The target is FAD assembly factor SdhE from Alphaproteobacteria: MTVIPDSPDVVLRPKQKAVLFRAMRRTMSEVERIMQRFIAQELVHMDDVACDRFSELLNQSDADLWDWLTGIKTPPVSVNREDLHRLERYRRE

The starting nanobody, numbered sequentially along its chain: QVQLVESGGGLVQAGGSLRLSCAASRSLRSLVMIGWYRQAPGKQRELVADIILEESIKYADSVKGRFTIARDNAKNTAYLQMNSLKPEDTAVYYCNAEPLRSLTQELWGQGTQVTVSS

The predicted pose of the binder on its target:
Amino acid sequence: MTVIPDSPDVVLRPKQKAVLFRAMRRTMSEVERIMQRFIAQELVHMDDVACDRFSELLNQSDADLWDWLTGIKTPPVSVNREDLHRLERYRRE
Amino acid sequence: QVQLVESGGGLVQAGGSLRLSCAASRSLRSLVMIGWYRQAPGKQRELVADIILEESIKYADSVKGRFTIARDNAKNTAYLQMNSLKPEDTAVYYCNAEPLRSLTQELWGQGTQVTVSS
């Protein structure tokens, strides 16, 4: 079989869907763009632990996320720095 | 790749109904978001409704309770049911879709005119 489909069906686990819905429904367009880029590259590779951890970041306000991603404010210690740094990579793409 | 074709527009009296269709050239199941936008003369294009997968739906405040978005994956078609139409709904309506791997790459149809007479 040598036929390769151009656009495979989207199949996501419930925790991946939860991340998708929250990430796609942002109030700031700058944050929404960053989330869209992140989702496009990362979501299909995220296991349930990663999804749960990232969901804590999604619970933060868009204003706070933007200030942390741009360096205007230092994120509090409670914010997962690894997840924030992964998200920051998509700010400048 | 995926092509989108809108249909179902036309002229209708205020209070009337129209159903817009957006036919996709390939499986809708490969598309994460399908949405409808509209642009009236002299205005910027605005979101009317979108649906993520089959589950998360958002409507513009101006159309809530009057418009319903749906997707039919078996027919590779998305719909916008428009009830209680007002002259302010007059615009070109565009279908839009986003595949998962290319969420920043937008697929747009050519648009279908909706005109609501008073």
């Amino acid at each position: 079989m040598t036929v390769i489909p151009d656009s495979p069906d989207v199949v996501l686990r419930p925790k991946q869907k939860a991340v998708l819905f929250r990430a796609m429904r942002r109030t700031m367009s700058e944050v929404e763009r960053i989330m869209q880029r992140f989702i496009a590259q990362e979501l299909v590779h995220m296991d349930d632990v990663a999804c749960d951890r990232f969901s804590e970041l999604l619970n933060q306000s868009d204003a706070d996320l933007w200030d942390w991603l741009t360096g205007i404010k230092t994120p509090p210690v409670s914010v997962n720095r690894e997840d924030l740094h992964r998200l920051e990579r998509y700010r400048r793409e | 790749q995926v092509q989108l074709v809108e249909s179902g527009g036309g002229l209708v009296q205020a209070g009337g109904s129209l159903r817009l269709s957006c036919a996709a050239s390939r499986s809708l199941r490969s598309l994460v978001m399908i949405g409808w936008y509209r642009q009236a003369p002299g205005k910027q294009r605005e979101l009317v409704a979108d649906i993520i997968l089959e589950e998360s739906i958002k409507y513009a405040d101006s159309v809530k309770g009057r418009f319903t978005i749906a997707r039919d994956n078996a027919k590779n078609t998305a719909y916008l049911q428009m009830n209680s139409l007002k002259p302010e709904d007059t615009a070109v309506y565009y279908c839009n879709a986003e595949p998962l791997r290319s969420l920043t790459q937008e697929l747009w149809g050519q648009g279908t005119q909706v005109t609501v007479s008073s």

All structures here come from a model, and the effects on binding are computed from them, not measured.

What happens if we edit the binder's Arg26 to Lys and Asp50 to Gln? In the starting design, our incumbent, Arg26 grazes target Asp6, while Asp50 in CDR2 forms a salt bridge with target Arg25. Predicted affinity is far lower, and the variant cannot be placed reliably. Losing the bridge's negative charge is the likelier cause, though the edits are not separated.

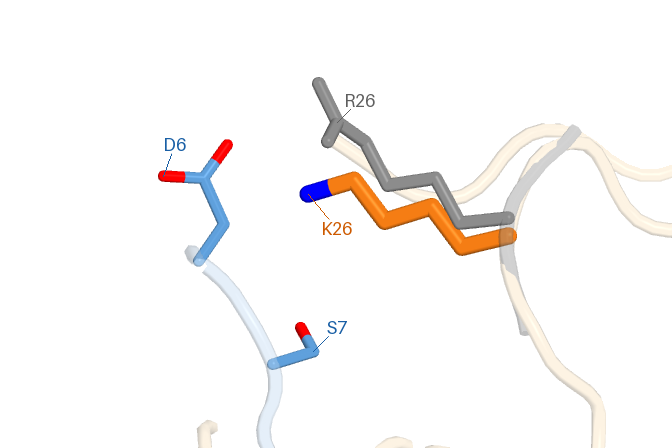
Arg26 to Lys, overlaid on the incumbent's pose near target Asp6 and Ser7, with the old side chain gray, the new orange and the target blue. Each close-up shows one of several predicted models, with close polar atoms joined by dashes; only those that persist from model to model count as bonds in the text.

What about Ser30 to Leu with Leu103 to Thr? Ser30 in CDR1 rests against target Ser7, and Leu103 in CDR3 against target Met24, Gln36, Ile39 and Ala40. The variant has lower predicted affinity and an uncertain pose. Small, polar threonine may cover that largely nonpolar patch poorly, but either edit could be responsible.

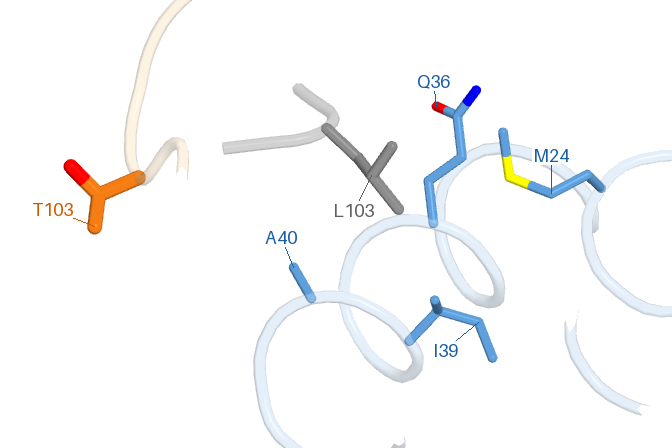
Leu103 to Thr, overlaid near target Met24, Gln36, Ile39 and Ala40.

How does Arg26 to Asn with Asp50 to Glu fare, at the positions meeting target Asp6 and Arg25? Predicted affinity is far lower, with no dependable pose. Glutamate keeps the charge but reaches farther, so the bridge may need exact geometry, unless losing Arg26 is what matters.

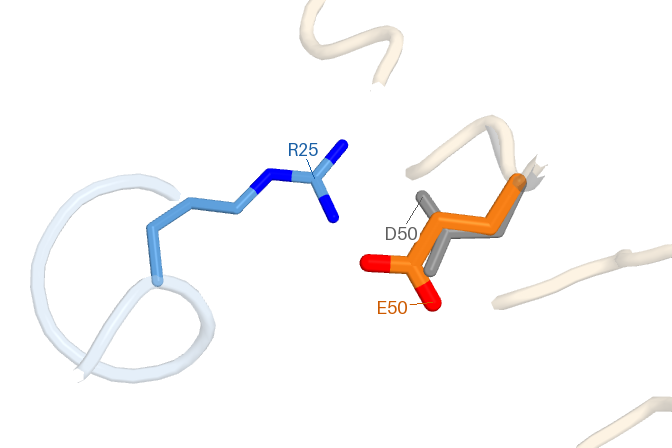
Asp50 to Glu, overlaid near target Arg25.

What if CDR3 takes Leu100 to Gln and Leu103 to Ile? Leu100 lies against target Val10, and Leu103 on the helical patch around target Ile39. Predicted affinity comes out lower, and the new contacts are unresolved. Polar glutamine plausibly makes a poor partner for valine, although isoleucine's different branching could contribute.

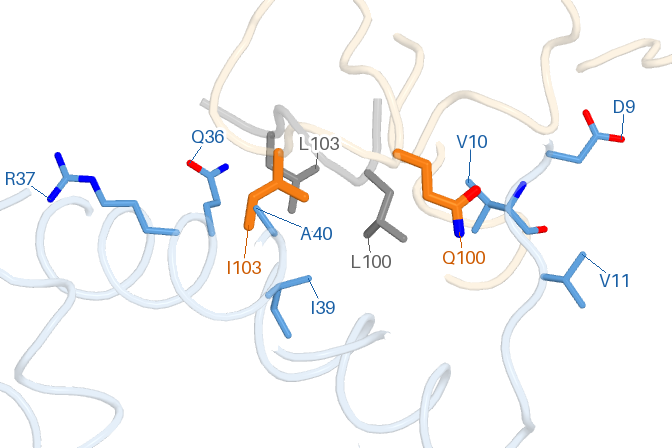
Leu100 to Gln and Leu103 to Ile, overlaid near target Val10, Gln36, Ile39 and Ala40.

And Leu28 to Met with Ser56 to Asn? Leu28 in CDR1 has no lasting target contact; Ser56 in CDR2 touches target Phe21 and hydrogen-bonds to target Arg25 through backbone and side chain. Predicted affinity is higher, and this variant becomes the incumbent. Asn56 makes the same contacts and Met28 gains none, so the contacts do not explain the improvement.

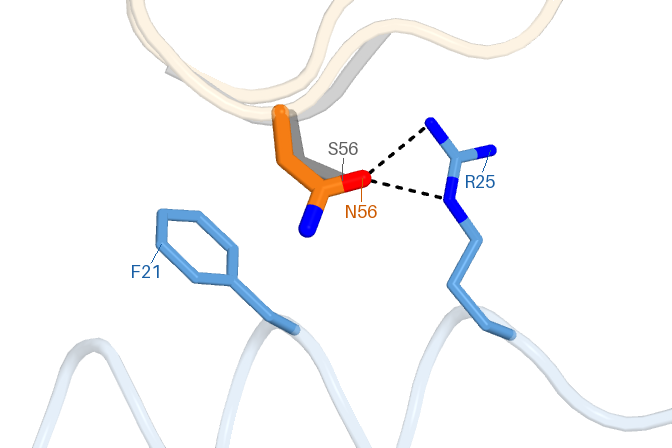
Ser56 to Asn beside target Phe21 and Arg25.

What follows from Arg101 to Val with Leu103 to Ile? In CDR3, Arg101 brushes target Ala40, while Leu103 now covers target Met24, Gln36 and Ile39. Predicted affinity is about the same, so the incumbent stays. Val101 skims target Ser7 and Ala40, and Ile103 loses only the Ile39 contact. Isoleucine seems tolerable, which points to Gln100 in the earlier pairing.

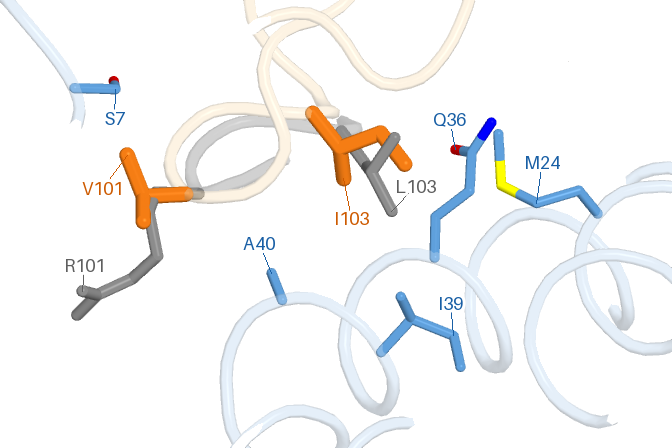
Arg101 to Val and Leu103 to Ile beside target Ser7, Met24, Gln36, Ile39 and Ala40.

What does Leu100 to Glu do alone, opposite target Val10? It leaves predicted affinity far lower and the pose undetermined. Together with the glutamine variant, this suggests that the site needs nonpolar contact, and that stripping water from a charged group here is especially costly.

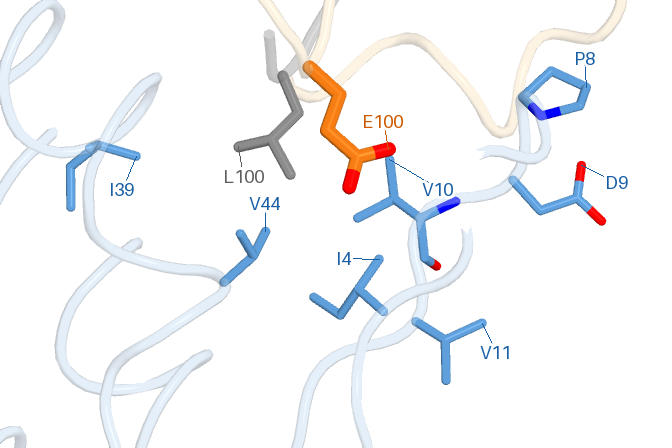
Leu100 to Glu, overlaid near target Asp9, Val10, Val11 and Ile39.

How about Asp50 to Trp, exchanging the partner of target Arg25 for an aromatic ring? Predicted affinity is far lower, and no trustworthy pose emerges. Tryptophan can stack with arginine, but it is bulky and uncharged. All three replacements are consistent with a need for a short acidic side chain.

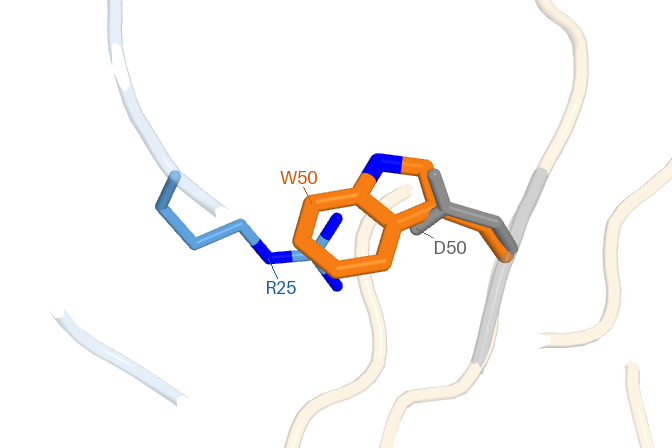
Asp50 to Trp, overlaid near target Arg25.

What would you expect from Val32 to Ala in CDR1, where valine nestles against target Val10 and Leu20? The variant's predicted affinity is far lower, and its placement is uncertain. Removing two methyl groups probably leaves a gap in the hydrophobic packing.

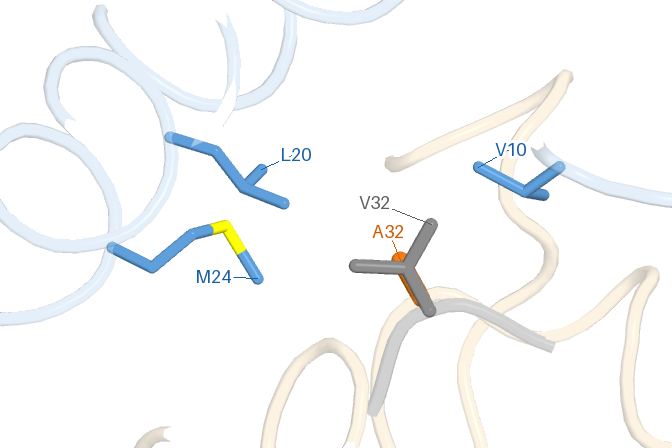
Val32 to Ala, overlaid near target Val10, Leu20 and Met24.

What comes of Asn56 to Asp, given that asparagine touches target Phe21 and hydrogen-bonds to target Arg25? Predicted affinity hardly moves, and Asn56 stays. Aspartate keeps the Phe21 contact and backbone hydrogen bond and forms a salt bridge with Arg25, while binder Arg26 settles against target Asp6. The cost of desolvating another charge may cancel the attraction.

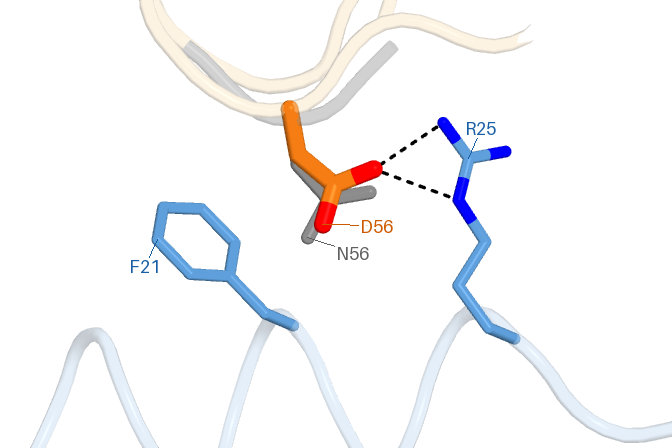
Asn56 to Asp beside target Phe21 and Arg25.

And Lys58 to Arg, where the CDR2 lysine lies alongside target Arg25? Predicted affinity is essentially unchanged, so lysine remains. Arg58 preserves the contact but brings its positive charge close to the target's, perhaps offsetting any benefit from its broader surface.

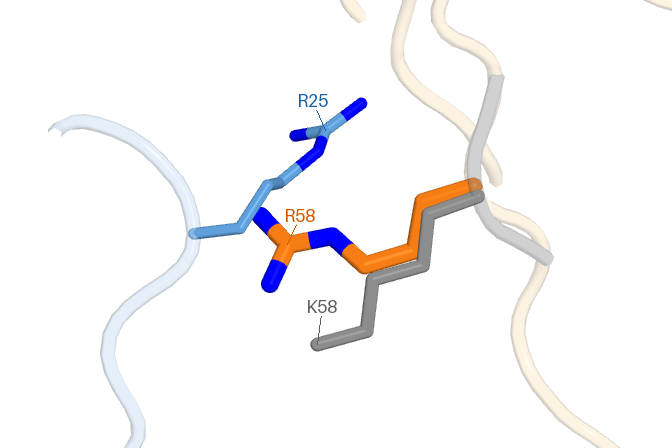
Lys58 to Arg beside target Arg25.

How does the design respond to Leu53 to Asn? This CDR2 leucine sits against target Lys17, Leu20 and Phe21. Far lower predicted affinity results, without a reliable pose. Asparagine is similar in size, but its polar amide presumably cannot replace hydrocarbon on this face of the helix.

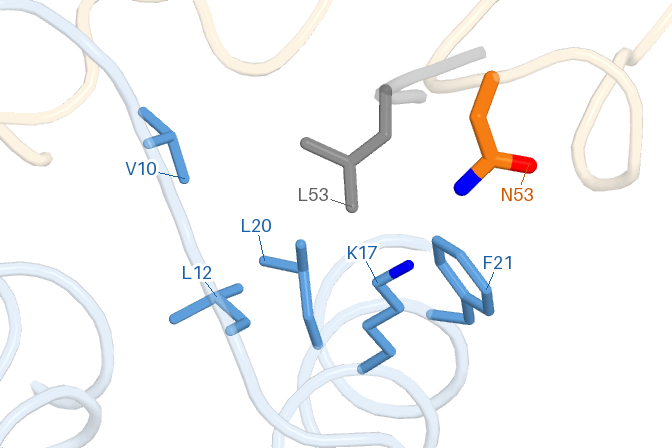
Leu53 to Asn, overlaid near target Val10, Leu12, Lys17, Leu20 and Phe21.

What about Pro99 to Arg, at a CDR3 position without a persistent target contact? Predicted affinity is higher, and the edit joins the incumbent. Arg99 only just reaches target Ser7, while binder Leu53 gains contact with target Val10. Removing proline's backbone constraint may let the binder settle differently.

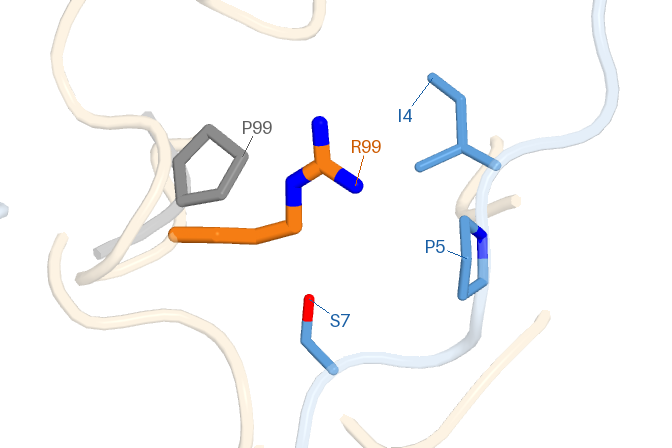
Pro99 to Arg beside target Ile4, Pro5 and Ser7.

What does Arg99 to Lys make of that light touch on target Ser7? Predicted affinity holds about level, and Arg99 is kept. Lysine rests against Ser7 and hydrogen-bonds to it, so extra contacts need not bring a gain. Either flexible, positive side chain seems to serve.

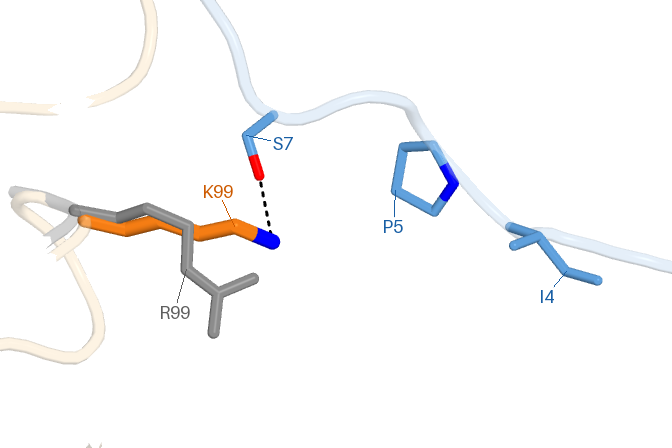
Arg99 to Lys beside target Ile4, Pro5 and Ser7.

Where do Thr104 to Gly and Glu106 to Gln take us? In CDR3, Thr104 grazes target Gln36 and Arg37, and Glu106 has no regular target partner. The pair gives higher predicted affinity, and both edits carry forward. Gly104 merely brushes Gln36 and Gln106 still lacks a partner, so contacts offer no clear explanation and neither edit can take sole credit.

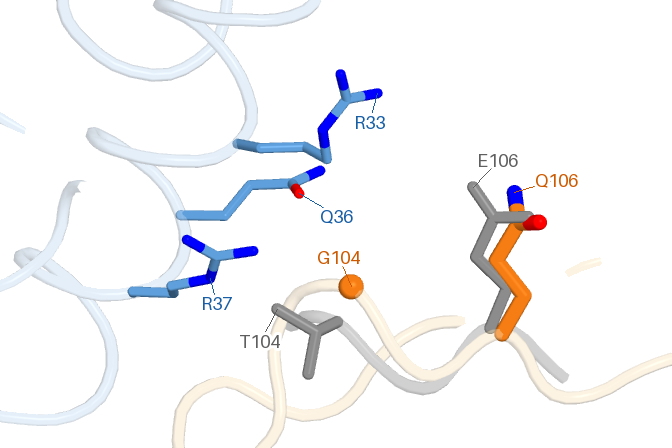
Thr104 to Gly and Glu106 to Gln beside target Arg33, Gln36 and Arg37.

What happens with Gly104 to Tyr, where glycine scarcely meets target Gln36? Predicted affinity is lower, and glycine stays. Tyrosine does lie against target Arg37, but its bulk or reduced backbone freedom may cost more than that contact returns.

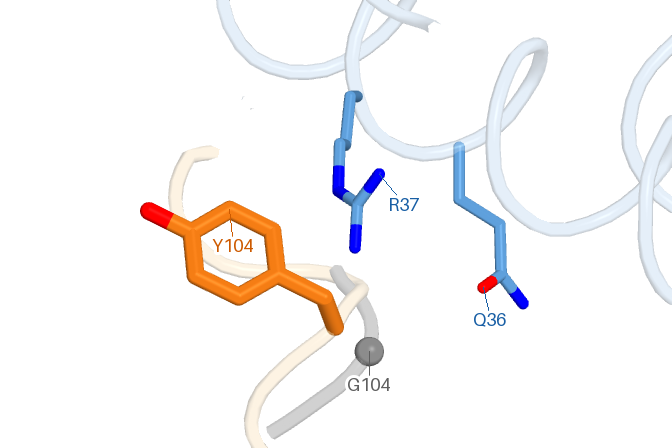
Gly104 to Tyr beside target Gln36 and Arg37.

The best design overall carries Leu28 to Met, Ser56 to Asn, Pro99 to Arg, Thr104 to Gly and Glu106 to Gln. Its predicted affinity is far higher than the starting design's, and its interface is modelled with confidence.

Its sequence: QVQLVESGGGLVQAGGSLRLSCAASRSMRSLVMIGWYRQAPGKQRELVADIILEENIKYADSVKGRFTIARDNAKNTAYLQMNSLKPEDTAVYYCNAERLRSLGQQLWGQGTQVTVSS

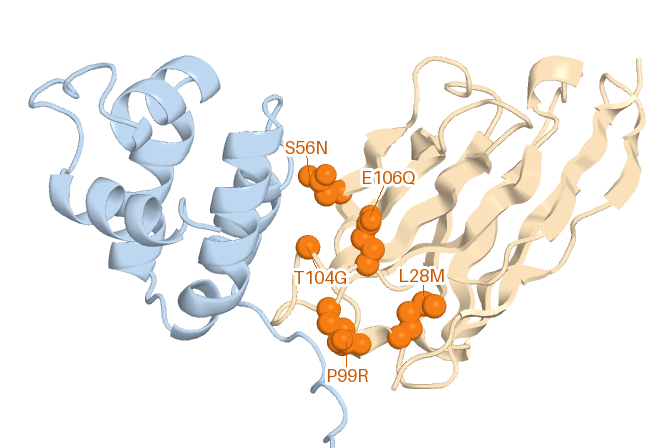
The final complex, with the target pale blue, the binder pale orange and side chains that differ from the start as orange spheres.

So what does this target want from a binder? The predictions favor nonpolar side chains over target Val10, Leu20, Phe21 and Met24. The evidence is strongest for binder Val32, Leu53 and Leu100. Binder Ile52 shares that surface but is untested, and position 103 appears to accept leucine or isoleucine.

Around target Arg25, they favor a short acid at binder position 50 and a small hydrogen-bonding residue at 56. Modelled salt bridges also join binder Arg26 to target Asp6 and binder Glu55 to target Lys17, though neither is tested alone. At the edge of the interface, arginine or lysine suits binder position 99, and glycine is preferred to tyrosine at 104.

The predictions argue against shrinking Val32, putting polar or charged groups in place of Leu53 or Leu100, and replacing Asp50. They favor preserving that core and seeking gains around its margins.